User: The target is the leucine-responsive regulatory protein from Microbulbifer.

Target sequence: MKIDRHNLKILQALQTNARISNLNLSEQIGLSESACLARVKRLTSERYIREFHAEVNLDKVRHAEFYVNVALKRQDARTSESFRRAINEIPQIVSCVKMSGEFDYMLRFVCPDAADFNQVSEQLLANEDAAISRMTSHLVIEKTKPFTGYPLELLFQD

Starting minibinder: GWMRIVATLRIQGKELTLVLLYDKDDPPIAREANRVLDTTLEAWQKRAAKHPDGEVILIKEDLDN

Predicted starting complex, target first:
């Protein structure tokens, strides 16, 4: 990793406020405006910064959130590809990770309510190409620590 | 006290499981958990009835204080 202290601080600041002005960012980091701008441009072109997203406040909207563990019937590449295609078509599935262990994948669902969750998860289970043998779902009761950024000082330290 | 509920639908060689673990003495949380459970059981019992091998299994455990 070739991230120096200034680039690290730039990444940290942008994680917190992606709409920060270059003037305010340069003052915060301790660089000239031109030096700060050049560094942000390079971080973007080298894809340390991929994209920006707004965080929508779901507290304003009634919703039901579930984490779902999935076991596939078979552990081959064709089956995994079919499963990945099936979940990509479902907008209620907002994330998917492949795991080691008892289950193969963990999905995060965000749905209007439990009835919608049940309909979508049953449709996914019924998809024979996805080859799902078992799904175990857990209702999210409370979001006790929201995502606020990566611990960049720990991750980029040498 | 704490309540643990494990509901399972078995159908066509597949299995869906819902796990709820919550404090039954917290009324808003208990109400939401029971609403999710009731909605799920209604859907699963309807689905299971359409198949000769369909089965809904419900295990409730009061995990005492």
């Amino acid at each position: 990793m070739k991230i120096d202290r200034h680039n690290l601080k730039i990444l940290q600041a942008l994680q917190t406020n992606a709409r920060i002005s270059n003037l305010n960012l340069s003052e915060q980091i301790g660089l000239s405006e031109s030096a700060c701008l050049a560094r942000v441009k390079r971080l973007t072109s080298e894809r340390y910064i991929r994209e920006f997203h707004a965080e929508v406040n779901l507290d304003k909207v009634r919703h039901a959130e579930f984490y779902v563990n999935v076991a596939l019937k078979r552990q081959d590449a064709r089956t995994s590809e079919s499963f990945r295609r099936a979940i990509n078509e479902i907008p209620q599935i907002v994330s998917c990770v492949k795991m080691s262990g008892e289950f193969d994948y963990m999905l995060r669902f965000v749905c209007p309510d439990a009835a919608d969750f049940n309909q979508v998860s049953e449709q996914l289970l019924a998809n024979e190409d996805a080859a799902i043998s078992r799904m175990t779902s857990h209702l999210v009761i409370e979001k006790t620590k929201p995502f606020t950024g990566y611990p960049l000082e720990l991750l980029f330290q040498d | 006290g704490w309540m643990r509920i494990v509901a399972t639908l078995r159908i066509q060689g597949k299995e869906l499981t819902l796990v709820l673990l919550y404090d039954k003495d917290d009324p808003p949380i208990a109400r939401e958990a029971n609403r999710v459970l009731d909605t799920t059981l209604e859907a699963w019992q309807k689905r299971a009835a359409k198949h000769p091998d369909g089965e809904v299994i419900l295990i409730k455990e009061d995990l005492d204080n």

Model: Every structure here, and every gain, loss or lack of change, is a computed estimate rather than a measurement.

User: The first candidate changes the binder's glutamate 32 to tyrosine, in helix 1, where the glutamate only grazes target Leu139. Would you estimate that this strengthens, weakens or preserves binding?

Model: Strengthens, by this estimate. Tyr32 rests against target Leu139, binder Leu18 gains contact with target Ser137, and binder Arg35 no longer sits near the target's like-charged Arg62. An aromatic ring probably suits the leucine better than a carboxylate does. This becomes the incumbent, the design that further mutations build on.

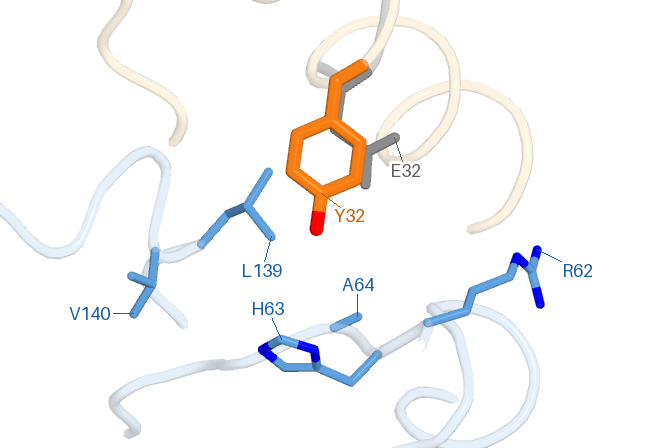
Glutamate 32 to tyrosine near target Arg62 and Leu139, with the old side chain gray, the new one orange and target residues blue. Only one of the repeated predictions is pictured each time, with dashes for its possible hydrogen bonds; the text goes by what most predictions agree on, which may be fewer bonds.

User: Binder Leu20, in strand 2, also lies against target Leu139. How does leucine 20 to phenylalanine fare?

Model: It fares far worse in the prediction. No reliable bound arrangement emerges, so there are no contacts to interpret, though the ring may be too bulky here. Leu20 stays.

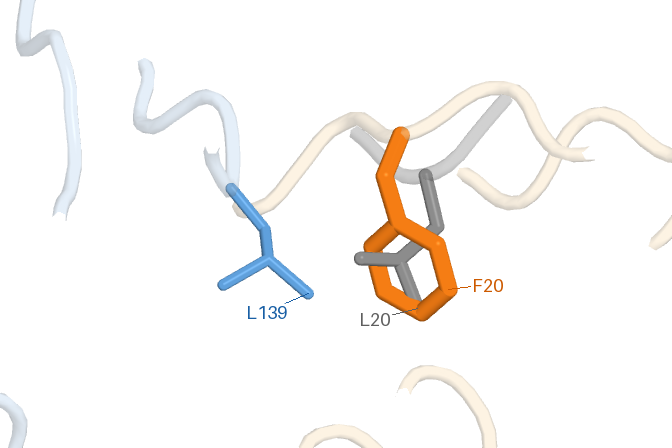
Leucine 20 to phenylalanine beside target Leu139.

User: In the same strand, Glu15 makes backbone hydrogen bonds with target Ser133 and Met135 and touches Arg134. Where does glutamate 15 to tyrosine land relative to the incumbent?

Model: On par, as modelled, so it is not kept. Tyrosine makes the same contacts, probably because backbone pairing depends little on this side chain.

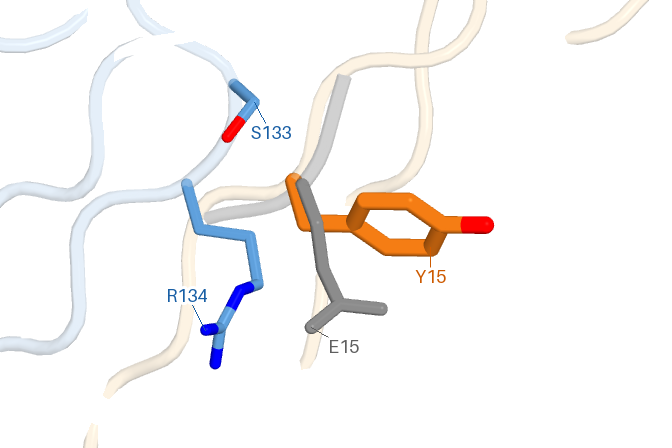
Glutamate 15 to tyrosine beside target Ser133 and Arg134.

User: Binder Thr17 pairs with the backbone of target Met135 and Ser137 and leans on Thr136. Does threonine 17 to serine undermine that?

Model: No, it is predicted to keep pace. Serine retains those contacts, suggesting that threonine's methyl group adds little. The incumbent stands.

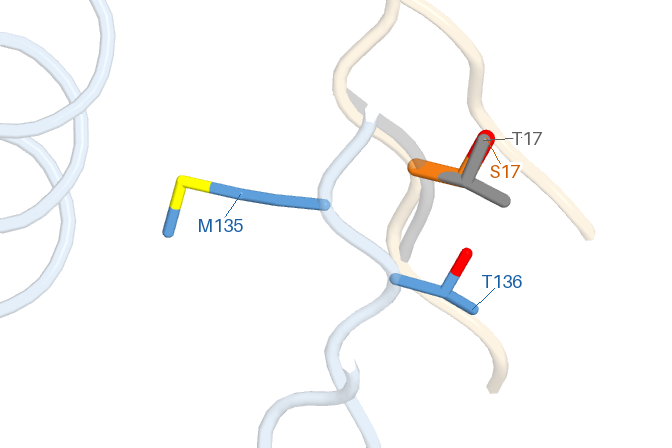
Threonine 17 to serine beside target Met135 and Thr136.

User: Ile29, in the binder's helix, touches target Ile141. What happens to binding with isoleucine 29 to valine?

Model: Predicted binding stays put. Valine still reaches target Ile141, so the smaller hydrophobic side chain seems sufficient, but it is not adopted.

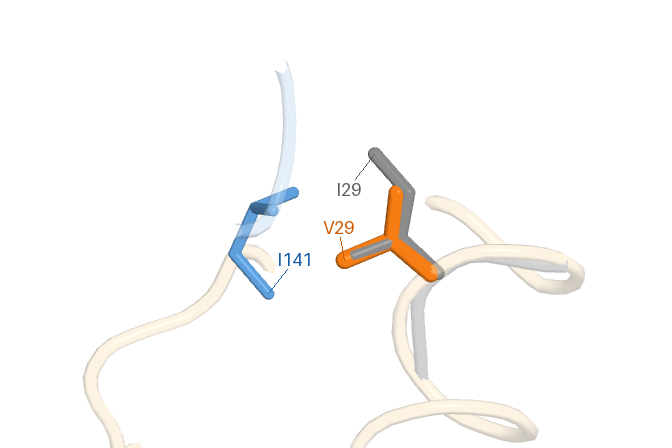
Isoleucine 29 to valine beside target Ile141.

User: Suppose isoleucine 29 to valine comes with valine 6 to isoleucine in strand 1 and aspartate 26 to asparagine in a loop. Neither added position has a steady target contact. What is your estimate for binding?

Model: Preserved, by this estimate. Val29 again meets target Ile141, while Ile6 and Asn26 make no lasting contact, which may explain the tie. The incumbent is unchanged.

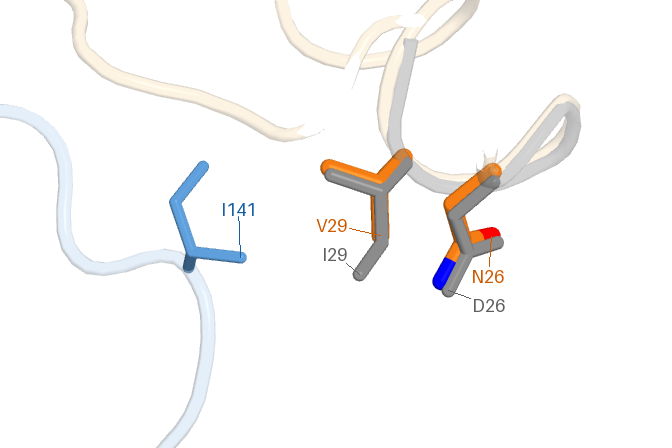
Isoleucine 29 to valine and aspartate 26 to asparagine, with target Ile141.

User: Ala43, in the binder's helix, just brushes target Asn118 and Glu122. How does alanine 43 to arginine fare?

Model: About equally, in the prediction. Arginine contacts target Asn118 and Gln119 and forms a salt bridge with Glu122, while binder Thr39 loses contact with target Ala114. That loss, or the cost of immobilizing a flexible side chain, may cancel the gain. Ala43 stays.

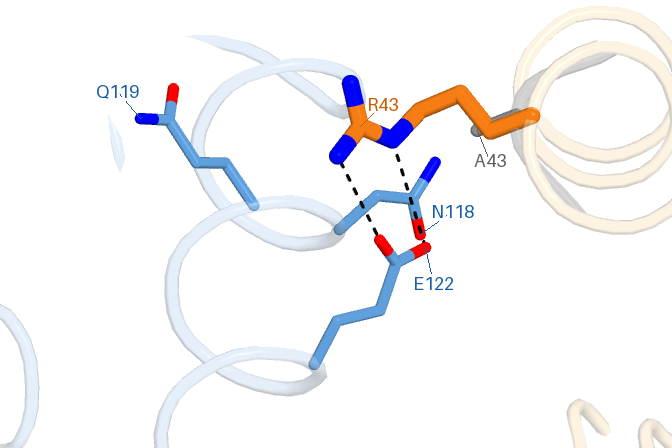
Alanine 43 to arginine with target Asn118, Gln119 and Glu122.

User: Binder Leu18, in strand 2, sits against target Phe66 and Ser137. Where does leucine 18 to valine land?

Model: Below the incumbent, as modelled. Valine loses target Phe66 and only skims Phe117 and Ser137, so it is probably too short to fill the space. Leu18 stays.

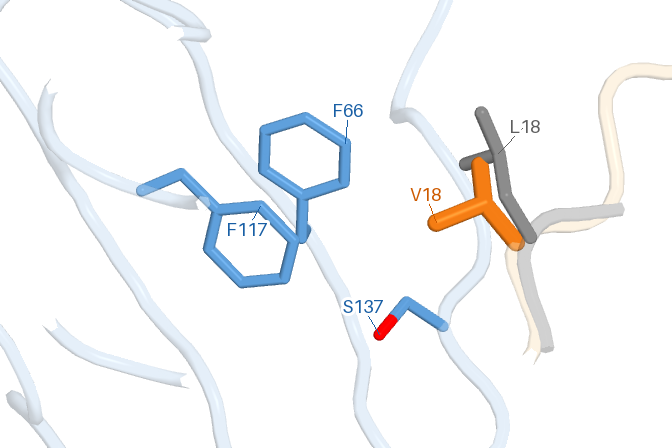
Leucine 18 to valine with target Phe66, Phe117 and Ser137.

User: Next come glycine 13 to serine, leucine 16 to tryptophan and leucine 18 to histidine together. The loop residue Gly13 grazes target Ser133; in strand 2, Leu16 touches target Leu125 and Met135, and Leu18 target Phe66 and Ser137. Does this undermine the incumbent?

Model: Yes, the prediction says it does, so it is dropped. Ser13 and His18 keep their predecessors' contacts. Trp16 does too, adding target Phe117, Asn118, Ser121 and Glu122 and a hydrogen bond to Ser137. Binder Arg47 gains packing against target Glu122, while binder Thr40 loses packing against target Asn118. These contacts do not explain the decline; crowding by tryptophan or burial of polar histidine might.

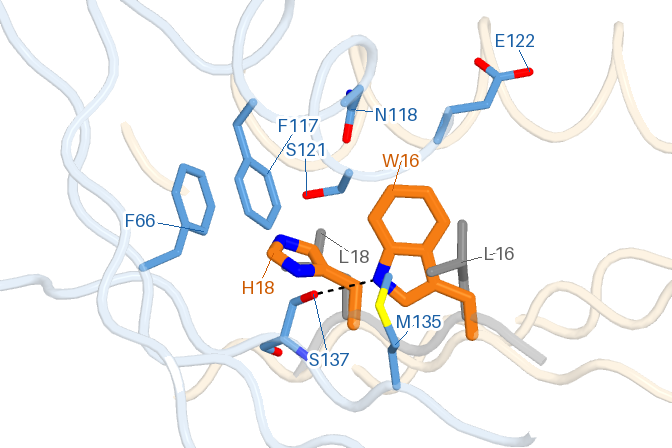
Leucine 16 to tryptophan and leucine 18 to histidine with target Phe66, Phe117, Met135 and Ser137.

User: Binder Lys14, in strand 2, touches target Leu125, hydrogen-bonds to its backbone and forms a salt bridge with Glu128, but lies near the target's positive Lys73. What happens with lysine 14 to glutamine?

Model: Binding is expected to stay put. Glutamine keeps the target Leu125 contacts and adds a hydrogen bond to the Ile132 backbone. Binder Arg47 settles against target Glu122, and binder Leu16 leaves target Met135. Removing both an attraction and a repulsion may even out. Lys14 stays.

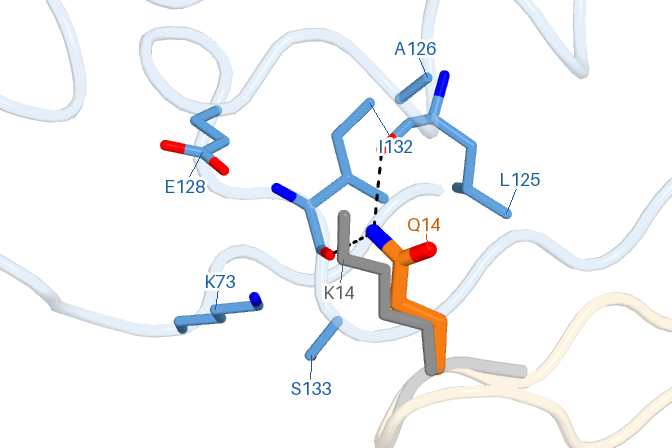
Lysine 14 to glutamine with target Lys73, Leu125, Glu128 and Ile132.

User: Binder Ile11, in strand 1, has no steady target contact, and Leu16 rests on target Leu125 and Met135. Does isoleucine 11 to tyrosine with leucine 16 to arginine strengthen, weaken or preserve binding?

Model: Strengthens, by this estimate. Tyr11 hydrogen-bonds to target Glu122. Arg16 forms a salt bridge with that glutamate, hydrogen-bonds to target Ser121 and lies along Ser121 and Leu125. Binder Lys14 is also no longer close to target Lys73. Polar tips on large side chains plausibly suit this partly acidic, partly hydrophobic target helix, though neither mutation can be credited alone. Both enter the incumbent.

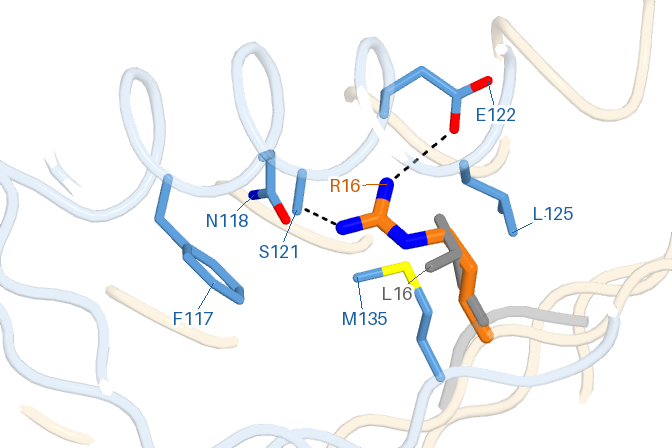
Leucine 16 to arginine with target Ser121, Glu122, Leu125 and Met135.

User: Val36, in the binder's helix, nestles among target Phe66, Ala114 and Leu139. How does valine 36 to phenylalanine fare?

Model: Far worse, with no dependable complex predicted. There are no contacts to inspect, but the hollow may be too small for a ring. Val36 stays.

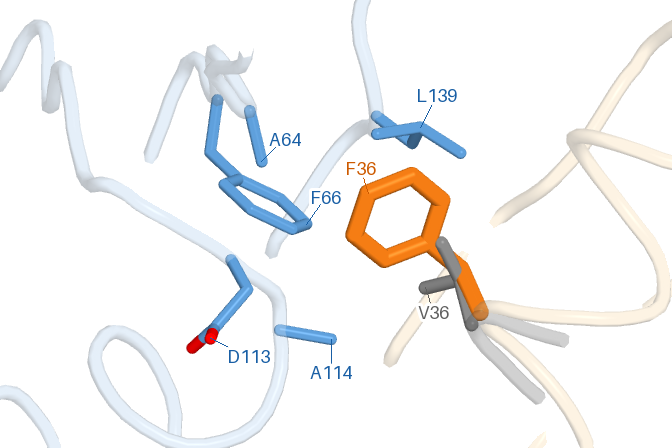
Valine 36 to phenylalanine with target Phe66, Ala114 and Leu139.

User: Take leucine 20 to aspartate, valine 36 to alanine and arginine 47 to lysine. Leu20 touches target Leu139, Val36 fills that hollow, and the helix residue Arg47 forms a salt bridge with target Glu122. Where does this candidate land?

Model: Far below the incumbent, as modelled, and it is discarded. The binder cannot be placed with confidence. Adding a charge and removing bulk at a hydrophobic patch could both hurt, but their effects are not separated.

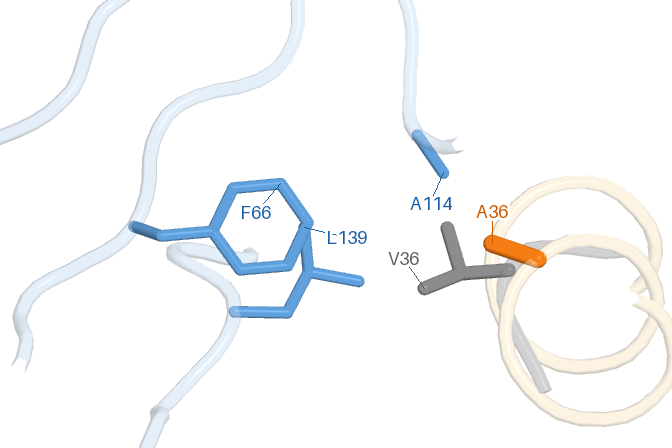
Valine 36 to alanine with target Phe66, Ala114 and Leu139.

User: Does valine 36 to glutamate, alone in that same hollow, undermine the incumbent?

Model: Yes, it is predicted to. Glutamate touches target Ala114 and Leu139 and hydrogen-bonds to the Ala114 backbone, but loses Phe66. Binder Arg16 and Trp44 gain hydrogen bonds to target Asn118, while binder Arg35 again approaches target Arg62. Burying a charge probably costs more than the new bonds return, so Val36 remains.

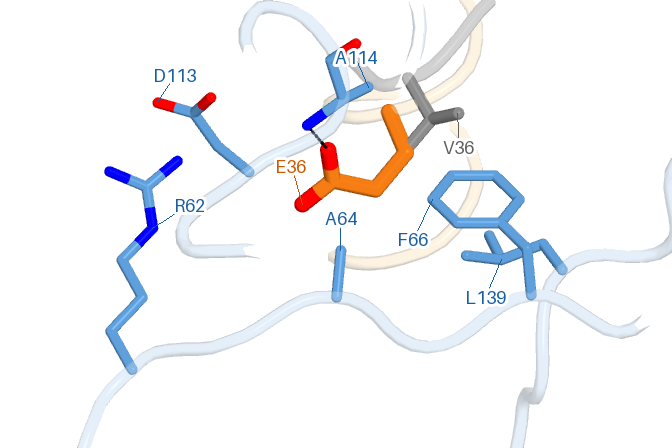
Valine 36 to glutamate with target Arg62, Phe66, Ala114 and Leu139.

User: What happens with threonine 17 to asparagine, isoleucine 29 to valine and arginine 47 to methionine? Thr17 pairs with the target strand and touches its Thr136, Ile29 meets target Ile141, and Arg47 bridges to target Glu122.

Model: Predicted binding goes up, and all three join the incumbent. Asn17 keeps the old contacts and adds a hydrogen bond to target Thr136. Val29 still meets target Ile141, Met47 rests on target Glu122 without a salt bridge, and binder Leu18 loses target Phe66. The added hydrogen bond may help, though this candidate does not isolate it.

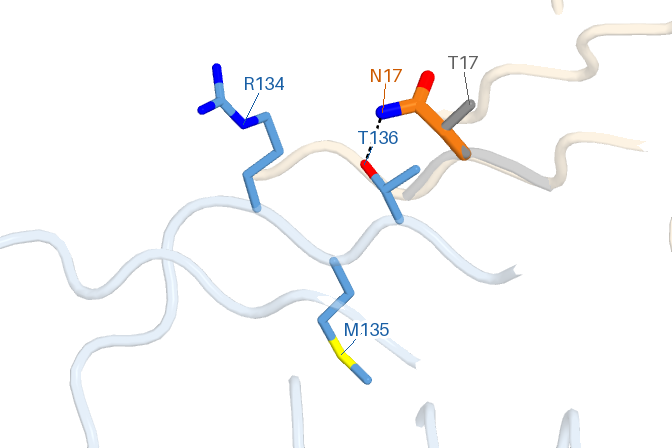
Threonine 17 to asparagine with target Arg134, Met135 and Thr136.

User: Consider lysine 14 to leucine, glutamate 15 to aspartate and arginine 16 to leucine. Lys14 engages target Leu125 and Glu128, Glu15 the target strand from Ser133 to Met135, and Arg16 target Ser121, Glu122 and Leu125. What is your estimate for binding?

Model: Greatly weakened, by this estimate. Asp15 keeps the strand contacts, Leu14 touches target Leu125 and Ser133, and Leu16 target Leu125 and Met135. The salt bridges and hydrogen bonds of Lys14 and Arg16 vanish, as does binder Tyr11's bond to target Glu122. Hydrophobic contact apparently cannot replace this polar network, though each mutation's share is unknown. The incumbent holds.

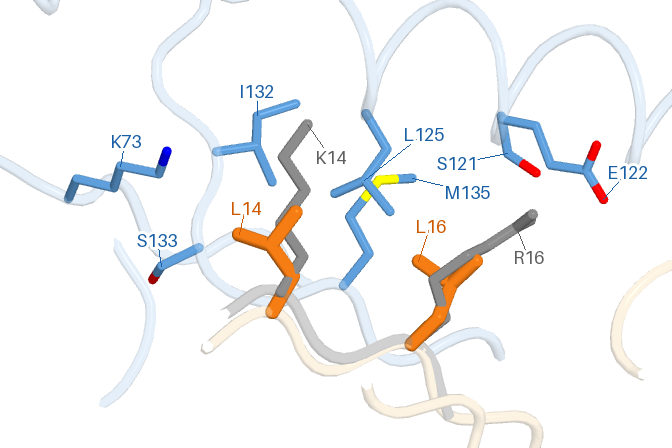
Arginine 16 to leucine and lysine 14 to leucine with target Ser121, Glu122, Leu125 and Ser133.

User: Binder Met47 lies against target Glu122. How does the reversal, methionine 47 to arginine, fare?

Model: About equally, in the prediction, so Met47 stays. The salt bridge returns without clear benefit. Since valine at 29 is also neutral alone, Asn17 becomes the likeliest source of the trio's gain.

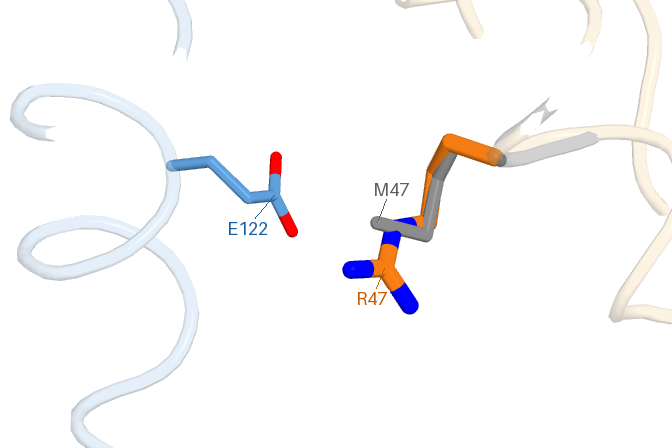
Methionine 47 to arginine beside target Glu122.

User: Trp44, in the binder's helix, makes only glancing contact with target Asn118. Where does tryptophan 44 to phenylalanine land?

Model: Above the incumbent, as modelled, and it is kept. Phe44 hardly reaches target Asn118 either, so its own contacts do not explain the gain. Binder Tyr11 now packs against target Glu122 and binder Lys14 against target Lys73, while binder Arg16 shifts its hydrogen bond from target Ser121 to Asn118. The smaller ring may let its neighbors settle.

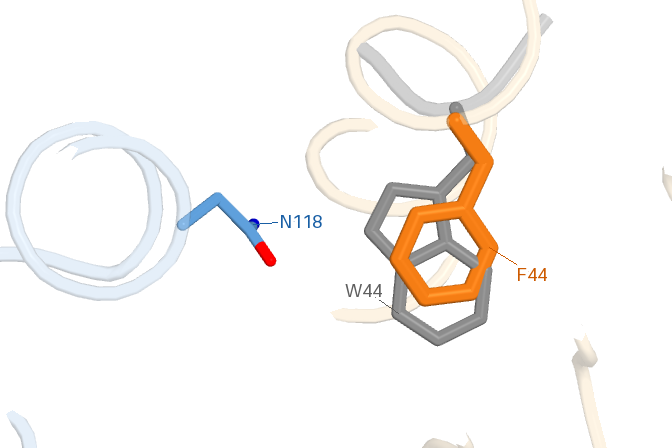
Tryptophan 44 to phenylalanine beside target Asn118.

User: Which design is best overall, and what does this target want from a binder?

Model: The best is that last candidate: GWMRIVATLRYQGKERNLVLLYDKDDPPVARYANRVLDTTLEAFQKMAAKHPDGEVILIKEDLDN

It carries Tyr11, Arg16, Asn17, Val29, Tyr32, Phe44 and Met47, and ranks far above the start, with a confidently predicted interface.

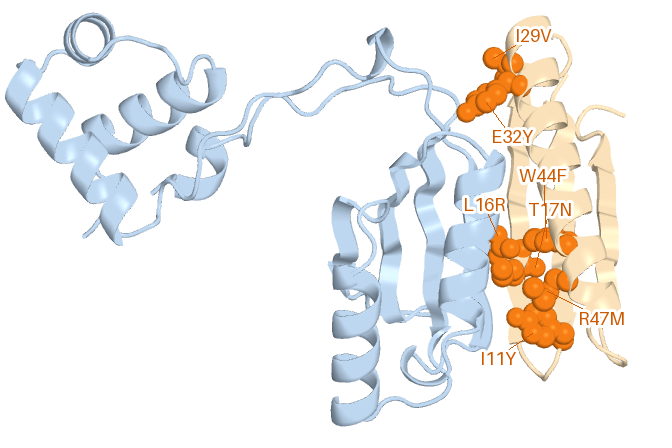
The final complex, with the target pale blue, the binder pale orange and side chains that differ from the start as orange spheres.

The predictions favor a binder strand whose positions 15, 17 and 19 pair with the backbone of target Ser133, Met135 and Ser137. Positions 15 and 17 allow some variety, with asparagine at 17 probably helping through target Thr136.

At the target's hydrophobic patch of Phe66, Ala114, Leu139 and Ile141, they favor a close fit: leucines at binder positions 18 and 20, valine at 36, tyrosine at 32, and valine or isoleucine at 29. Along the target helix bearing Asn118, Glu122 and Leu125, they favor side chains that both pack and hydrogen-bond, as binder Tyr11, Lys14, Arg16 and Thr40 do, with phenylalanine over tryptophan at 44. Salt bridges from 43 or 47 bring no clear predicted gain.

They disfavor phenylalanine at 20 or 36, a shorter side chain at 18, a negative charge in the hydrophobic patch, and stripping the polar network around 14 and 16.